Substitutions in a nanobody against a Neiella PTS EIIB protein

The target is the PTS EIIB type-1 domain-containing protein from Neiella.

Target sequence: MNEQDINAMISQLGGKSNINSVMACATNRLRFTLEQDEELDVQALTKLPCVNAVMQPQTKVVHLLLNEDASPWAAKLIAQLDN

Starting nanobody, numbered sequentially along the chain: DVQLVESGGGLVQAGGSLRLSCAASGFTVENFFEYWGRQAPGKGREWVSGIIPSSGVIAYASSVKGRFTISRDNAKNTLYLQMNNLKPEDTALYYCVKIRLANGGIFDRRRSISYWGQGTQVTVSS

Backbone model:
Amino acid sequence: MNEQDINAMISQLGGKSNINSVMACATNRLRFTLEQDEELDVQALTKLPCVNAVMQPQTKVVHLLLNEDASPWAAKLIAQLDN
Amino acid sequence: DVQLVESGGGLVQAGGSLRLSCAASGFTVENFFEYWGRQAPGKGREWVSGIIPSSGVIAYASSVKGRFTISRDNAKNTLYLQMNNLKPEDTALYYCVKIRLANGGIFDRRRSISYWGQGTQVTVSS
């Protein structure tokens, strides 16, 4: 996990203002809720080097399966989104 | 009411060590994300290290990994940052932050409340 990967993930989710919530909901899974999802590019998210899969189980809810532990990702995301 | 007070900063030579403390009052340790940030002169804020007390999750910025250790004393409600092998580029105002998370440890920008300390200065001379 590096700064470029964090910034890319935030950007592909529509930026800080589009991310309403985040949590590590499983060992390798991040759950986001978004303000809007009409411009969400699932293929671009899947191309991120840290992301193994993208799921949208319901409107404005996105799960990212990562290739590493999600908890450190969640911690850094929370700190950047709180900024 | 919640208050955060940082201490332990000062002037130290390169290669030296400091231990920062962030004493918190007025709240429980549950559902909080805590982290250290820093701001060097003329630069933006940089996240340094964070810990979630309920789960014990710890993360570090790559620039400090292996040199800094974050820890917490729950009985004293105090967050620590042990800084070893300090470098001149570590010179900054160091501040602690606590973010009240929603149920289940969820960060929600509309419901989560963040509390910030005023910071403690660390200056590392070459």

All structures and binding effects described here are computed predictions, and none has been measured.

The first mutant makes the substitutions Y35L/R109E in the starting design. Binder Tyr35, in CDR1, rests against target Ala79, while binder Arg109, in CDR3, lies against target Asn20 and hydrogen-bonds to the backbone there and at Lys16. Does this mutant hold the target more tightly?

Result: Seemingly not; its predicted grip is far looser, and the starting design remains the current lead. The mutant cannot be placed reliably on the target, and this pair alone does not show which substitution is responsible.

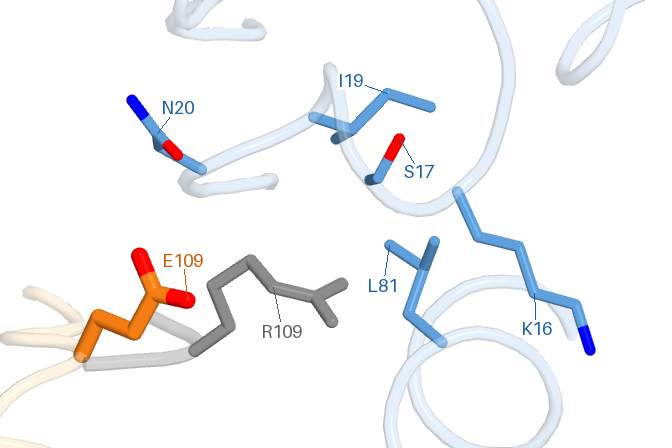
R109E is laid onto the earlier design's pose near target Lys16, Ser17, Ile19, Asn20 and Leu81, with the old side chain gray, the new one orange and target residues blue. The close-ups each come from a single predicted structure, whose polar contacts are dashed; the text counts only contacts that most of the models share.

Binder Phe33, in CDR1, lies against a target helix at Ala75, Ile78 and Ala79. With F33H, is binding increased, decreased or unchanged?

Result: Predicted binding is about unchanged, so Phe33 stays. His33 keeps Ala75 and Ile78, loses Ala79 and hydrogen-bonds to the Ala75 backbone, while binder Leu101 gains contact with Ile78. These gains may offset the loss of hydrophobic surface.

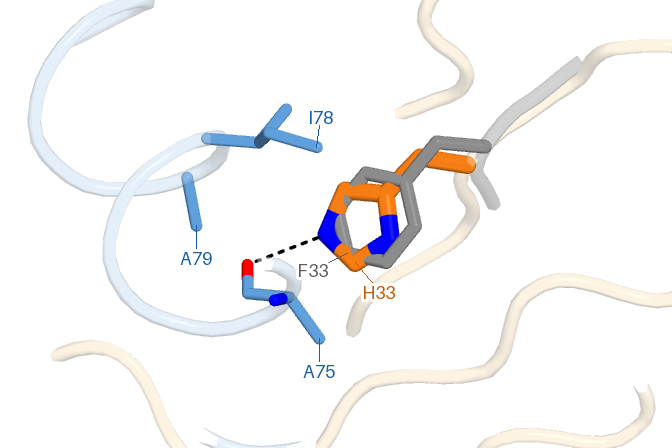
F33H is shown with target Ala75, Ile78 and Ala79.

Binder Val57, in CDR2, touches target Ser71. Before V57K goes on an order sheet, should it be expected to hurt binding?

Result: No, it is predicted to be essentially neutral, and it is not kept. Lys57 trades Ser71 for a salt bridge with target Asp69. Binder Ile52 now touches Ser71, and binder Arg45 hydrogen-bonds to target Asn83. Water competes for surface charges, which may explain why the bridge brings no net gain.

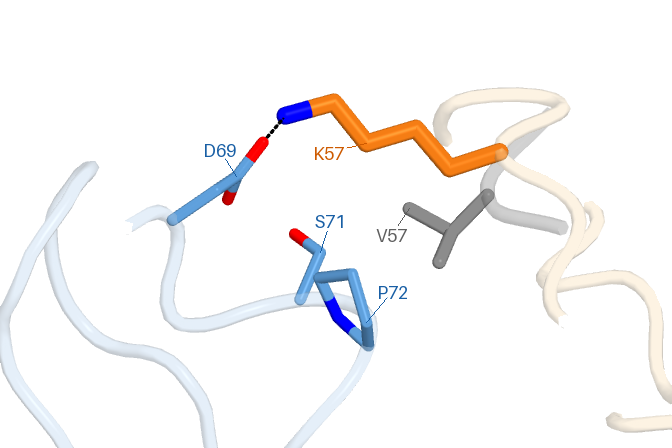
V57K is shown with target Asp69, Ser71 and Pro72.

Binder Asp108, in CDR3, sits against Ser21 on a target strand. How does binding shift, if at all, with D108I?

Result: Computed binding hardly shifts, and Asp108 stays. Ile108 only grazes target Asn20 and Ser21. Binder Tyr60 gains a backbone hydrogen bond to target Lys76 and binder Arg109 meets target Ser17, but binder Phe107 loses target Asp82. The new hydrophobic side chain probably finds little to bury itself against.

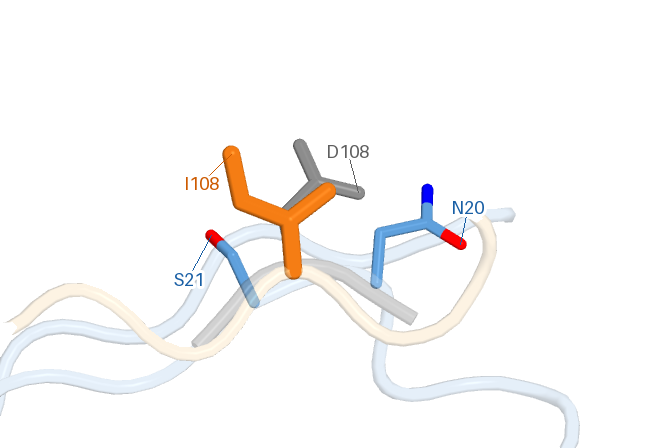
D108I is shown with target Asn20 and Ser21.

R109F puts an aromatic ring in place of the binder arginine that bonds to the backbone of target Lys16 and Asn20. Is the binder weaker or stronger?

Result: Weaker, by prediction, and the mutant is set aside. No dependable bound structure emerges. A likely reason is that the phenylalanine side chain cannot donate hydrogen bonds to backbone carbonyls.

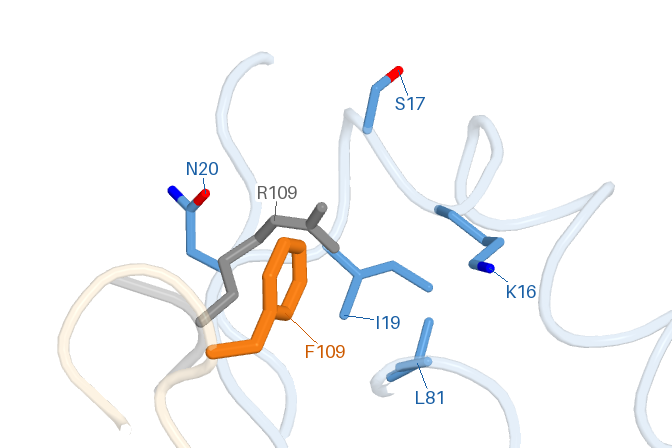
R109F is shown with target Lys16, Ser17, Ile19, Asn20 and Leu81.

R109E, now alone, reverses the charge of that same binder residue beside target Lys16 and Asn20. Does the mutant retain, exceed or fall short of the current lead's binding?

Result: It is predicted to fall far short and is dropped. Its contacts are uncertain, but a carboxylate would probably repel the carbonyl oxygens that suit arginine. This substitution could by itself account for the first mutant's loss.

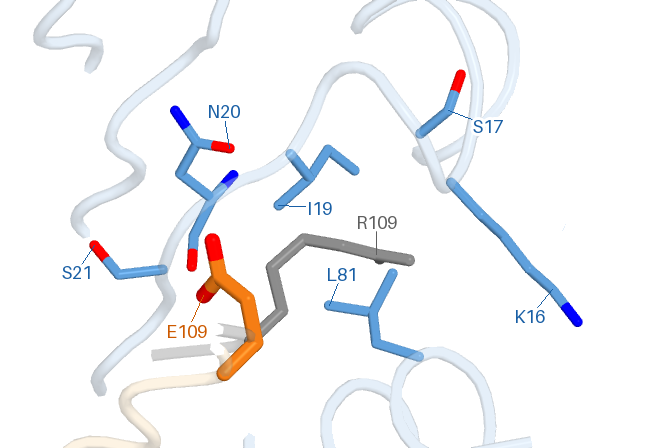
R109E is laid onto the earlier design's pose near target Lys16, Ser17, Ile19, Asn20, Ser21 and Leu81.

Binder Ile99, in CDR3, leans on target Asp82, and I99V shortens it by one carbon. Does this tighten the hold on the target?

Result: Seemingly not; the modelled grip stays similar, and Ile99 is retained. Val99 still touches Asp82, as binder Tyr35 now does. Target Lys76 gains contact with binder Ala59 and a hydrogen bond with the backbone of binder Tyr60. The extra carbon appears dispensable.

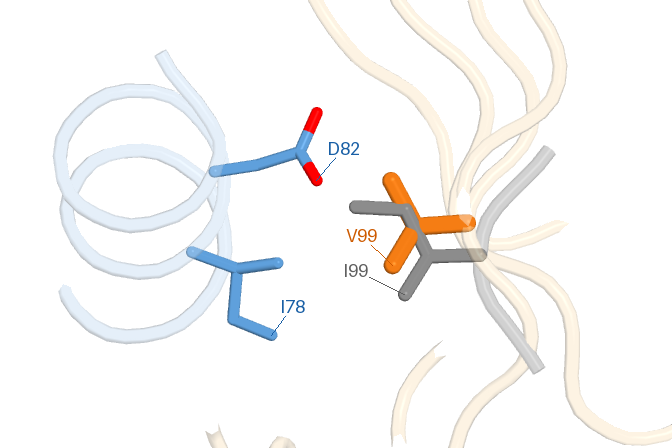
I99V is shown with target Ile78 and Asp82.

Y35E replaces the binder tyrosine resting on target Ala79 with an acidic residue. Would you class binding as increased, decreased or unchanged?

Result: Predicted binding is greatly decreased, so Tyr35 stays. With no trustworthy placement, new contacts cannot be read. Plausibly the ring's cover over Ala79 is missed, and a negative charge is unwelcome near target Asp82.

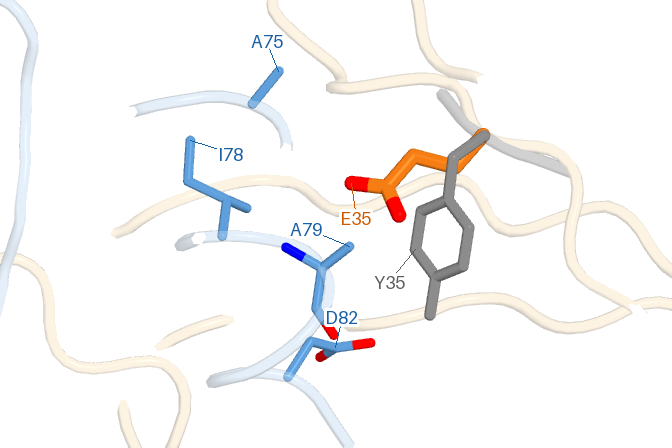
Y35E is laid onto the earlier design's pose near target Ala75, Ile78, Ala79 and Asp82.

Binder Arg110, in CDR3, forms a salt bridge with target Glu35. Would ordering R110K mean giving up some binding?

Result: No, the computed effect is essentially neutral, and the current lead stands. Lys110 keeps the positive charge but only brushes Glu35, which suggests that a close salt bridge here contributes little.

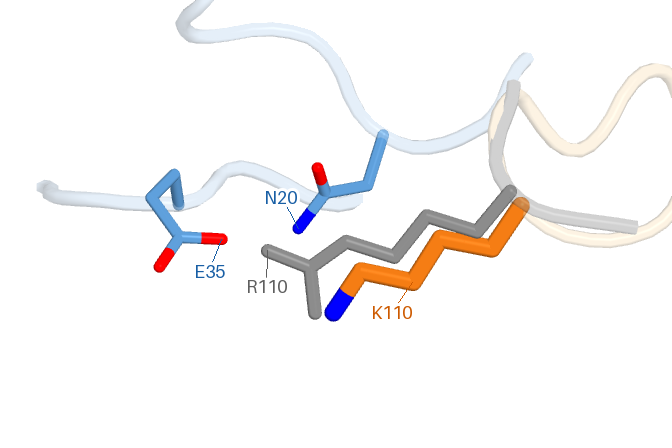
R110K is shown with target Asn20 and Glu35.

F33I/I99Y changes two binder residues facing one target helix: Phe33 touches Ala75, Ile78 and Ala79, and Ile99 touches Asp82. Which way, if any, does binding move?

Result: It moves sharply downward in the prediction, and neither substitution is kept. The binding arrangement is unresolved. Branched isoleucine may fit poorly at 33, or tyrosine may crowd 99, but the two effects cannot be separated.

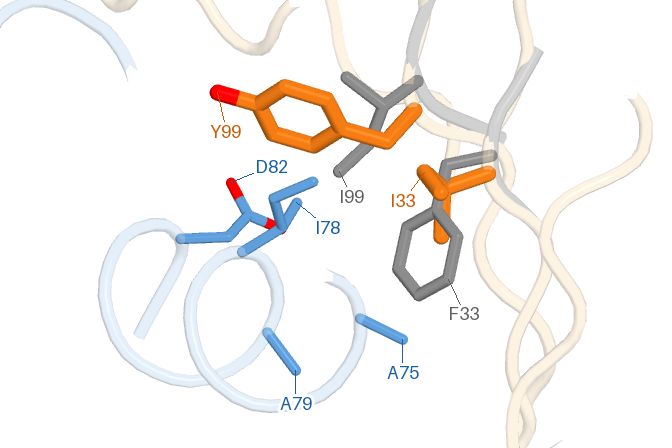
F33I/I99Y is shown with target Ala75, Ile78, Ala79 and Asp82.

In CDR3, binder Leu101 scarcely reaches target Ile78. Binder Phe107 nestles among target Val22, Ile78, Leu81 and Asp82 and pairs its backbone with that of Val22. Weaker or stronger: the binder with L101R/F107I?

Result: Much weaker, as modelled, with no reliable complex, and the pair is discarded. Isoleucine may underfill the largely hydrophobic site of the ring, or arginine may bring charge too near Ile78. Either or both could be responsible.

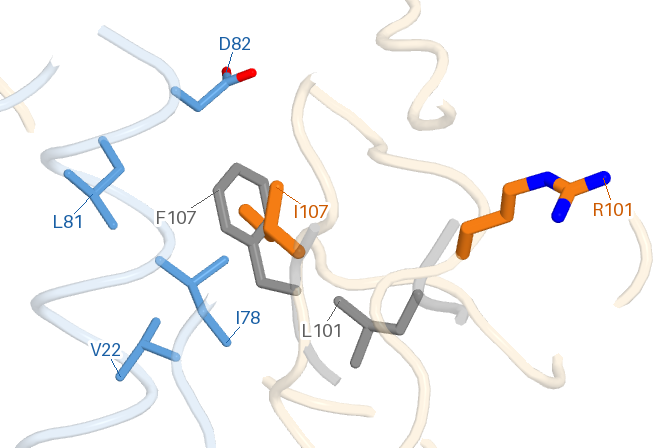
L101R/F107I is shown with target Val22, Ile78, Leu81 and Asp82.

F33L/D108T replaces binder Phe33, on target Ala75, Ile78 and Ala79, and binder Asp108, on target Ser21. Does the mutant match, exceed or fall short of the current lead?

Result: It far exceeds it in predicted binding and becomes the current lead. Leu33 keeps Ala75 and Ile78 but releases Ala79, and Thr108 just skims Asn20 and Ser21. Binder Ile99 and Leu101 close onto target Ile78, and binder Arg109 meets target Ser17. The smaller leucine may let its neighbors settle against the helix, and threonine may suit the backbone pairing on either side of it. Neither substitution can be credited alone.

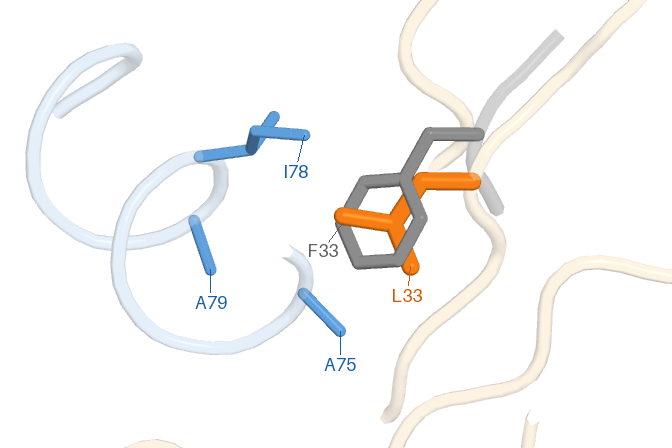
F33L is shown with target Ala75, Ile78 and Ala79.

In the current lead, binder Ile52 of CDR2 makes no consistent contact with the target. Does the I52L mutant hold on more tightly?

Result: Seemingly yes; predicted binding improves, and I52L joins F33L/D108T in the current lead. Leu52 reaches target Ser71 and Ala75. Binder Trp47, in the framework, also meets Ala75, and the backbone of binder Tyr60 hydrogen-bonds to target Lys76. Leucine branches farther from the backbone, which probably brings its bulk within reach of the helix.

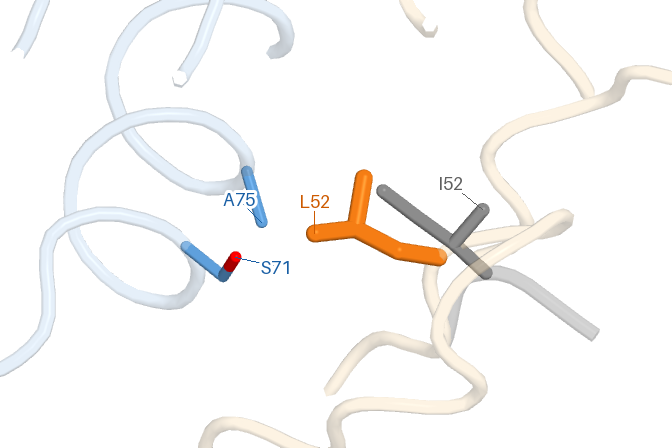
I52L is shown with target Ser71 and Ala75.

Binder Arg109 now hydrogen-bonds to the backbone of target Lys16, Ser17 and Ile19, rests on Ser17, and pairs backbones with Asn20. Does R109K leave binding increased, decreased or unchanged?

Result: Decreased, according to the prediction, so Arg109 stays. Lys109 keeps the bonds to Lys16 and Asn20 but loses Ser17 and Ile19. Positive charge alone seems insufficient, probably because arginine's broad guanidinium group can span carbonyls that lysine's amine cannot.

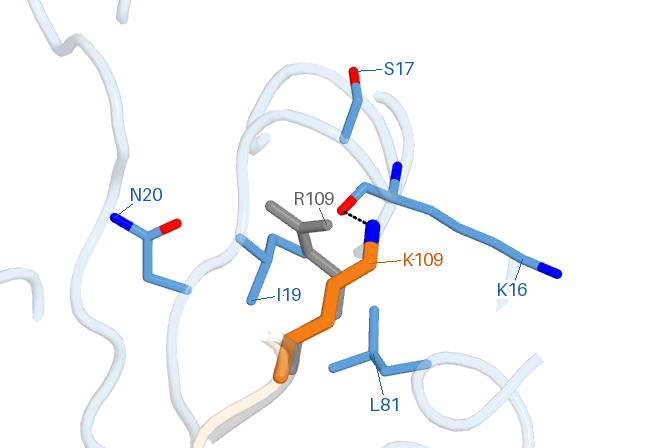
R109K is shown with target Lys16, Ser17, Ile19, Asn20 and Leu81.

Binder Leu33 touches target Ala75 and Ile78, and L33M makes it longer and unbranched. Before this one is ordered, does it look likely to hurt binding?

Result: Yes, predicted binding suffers badly, and Leu33 stays. Met33 keeps both contacts and adds target Ala79. However, binder Trp47 leaves Ala75, and hydrogen bonds vanish from binder Arg109 to target Lys16 and from binder Ser112 to target Asp82. The longer side chain may unseat the nanobody enough to disturb distant contacts.

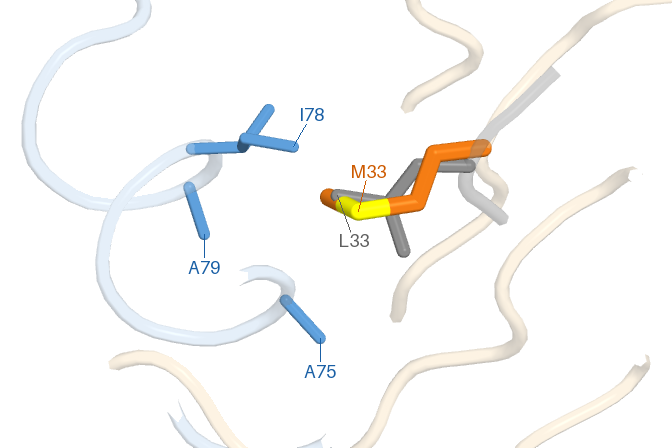
L33M is shown with target Ala75, Ile78 and Ala79.

Binder Ile58, in CDR2, has no lasting contact with the target. How, if at all, does binding shift with I58P?

Result: Computed binding shifts upward, and I58P is carried forward. Pro58 only grazes target Pro72, while binder Trp47 loses target Ala75 and binder Val57 loses target Ser71. These contacts do not explain the gain, though proline may stiffen the backbone in a useful shape.

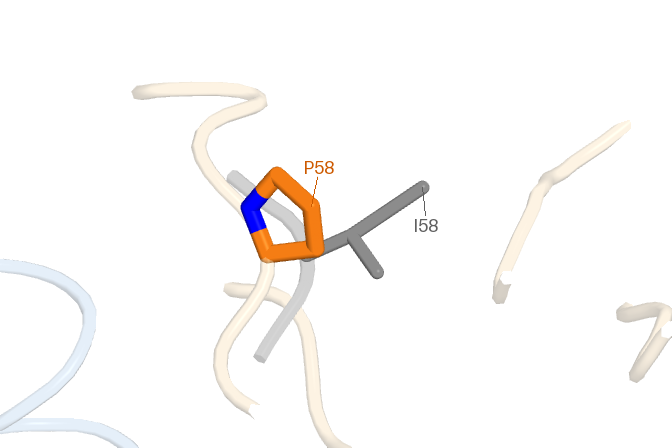
I58P is shown with no target residue close enough to be drawn.

The best design overall carries F33L/I52L/I58P/D108T. It is predicted to bind far better than the starting nanobody, and its interface is modelled with confidence.

Final sequence: DVQLVESGGGLVQAGGSLRLSCAASGFTVENFLEYWGRQAPGKGREWVSGILPSSGVPAYASSVKGRFTISRDNAKNTLYLQMNNLKPEDTALYYCVKIRLANGGIFTRRRSISYWGQGTQVTVSS

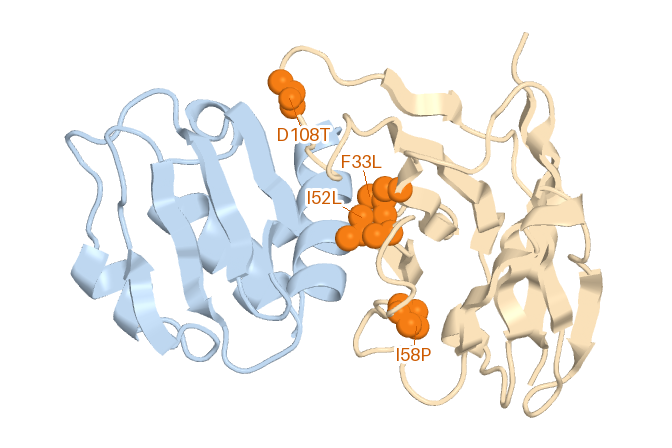
The whole final complex is shown with the target pale blue, the binder pale orange and the side chains that differ from the start as orange spheres.

For this target, the predictions favor well-fitted hydrophobic cover along the helical surface from Ser71 to Asp82. Binder Leu33 and Leu52 supply it around target Ala75, binder Tyr35 covers target Ala79, and binder Trp47 rests on target Lys76. Binder Ile99, Leu101 and Phe107 gather around target Ile78. Shape appears to matter as much as hydrophobicity, since leucine outperforms methionine at 33 and isoleucine at 52. Proline is favored at binder position 58, perhaps indirectly.

Beside the helix, the predictions favor binder residues 107 and 109 pairing backbones with the target strand at Val22 and Asn20, with arginine at 109 to reach the nearby carbonyls. Binder positions 57, 108 and 110 look more tolerant, and valine serves at 99. The predictions argue against glutamate at binder position 35, methionine at 33, and glutamate, phenylalanine or even lysine at 109. They also disfavor F33I/I99Y and L101R/F107I, though that evidence applies only to the pairs.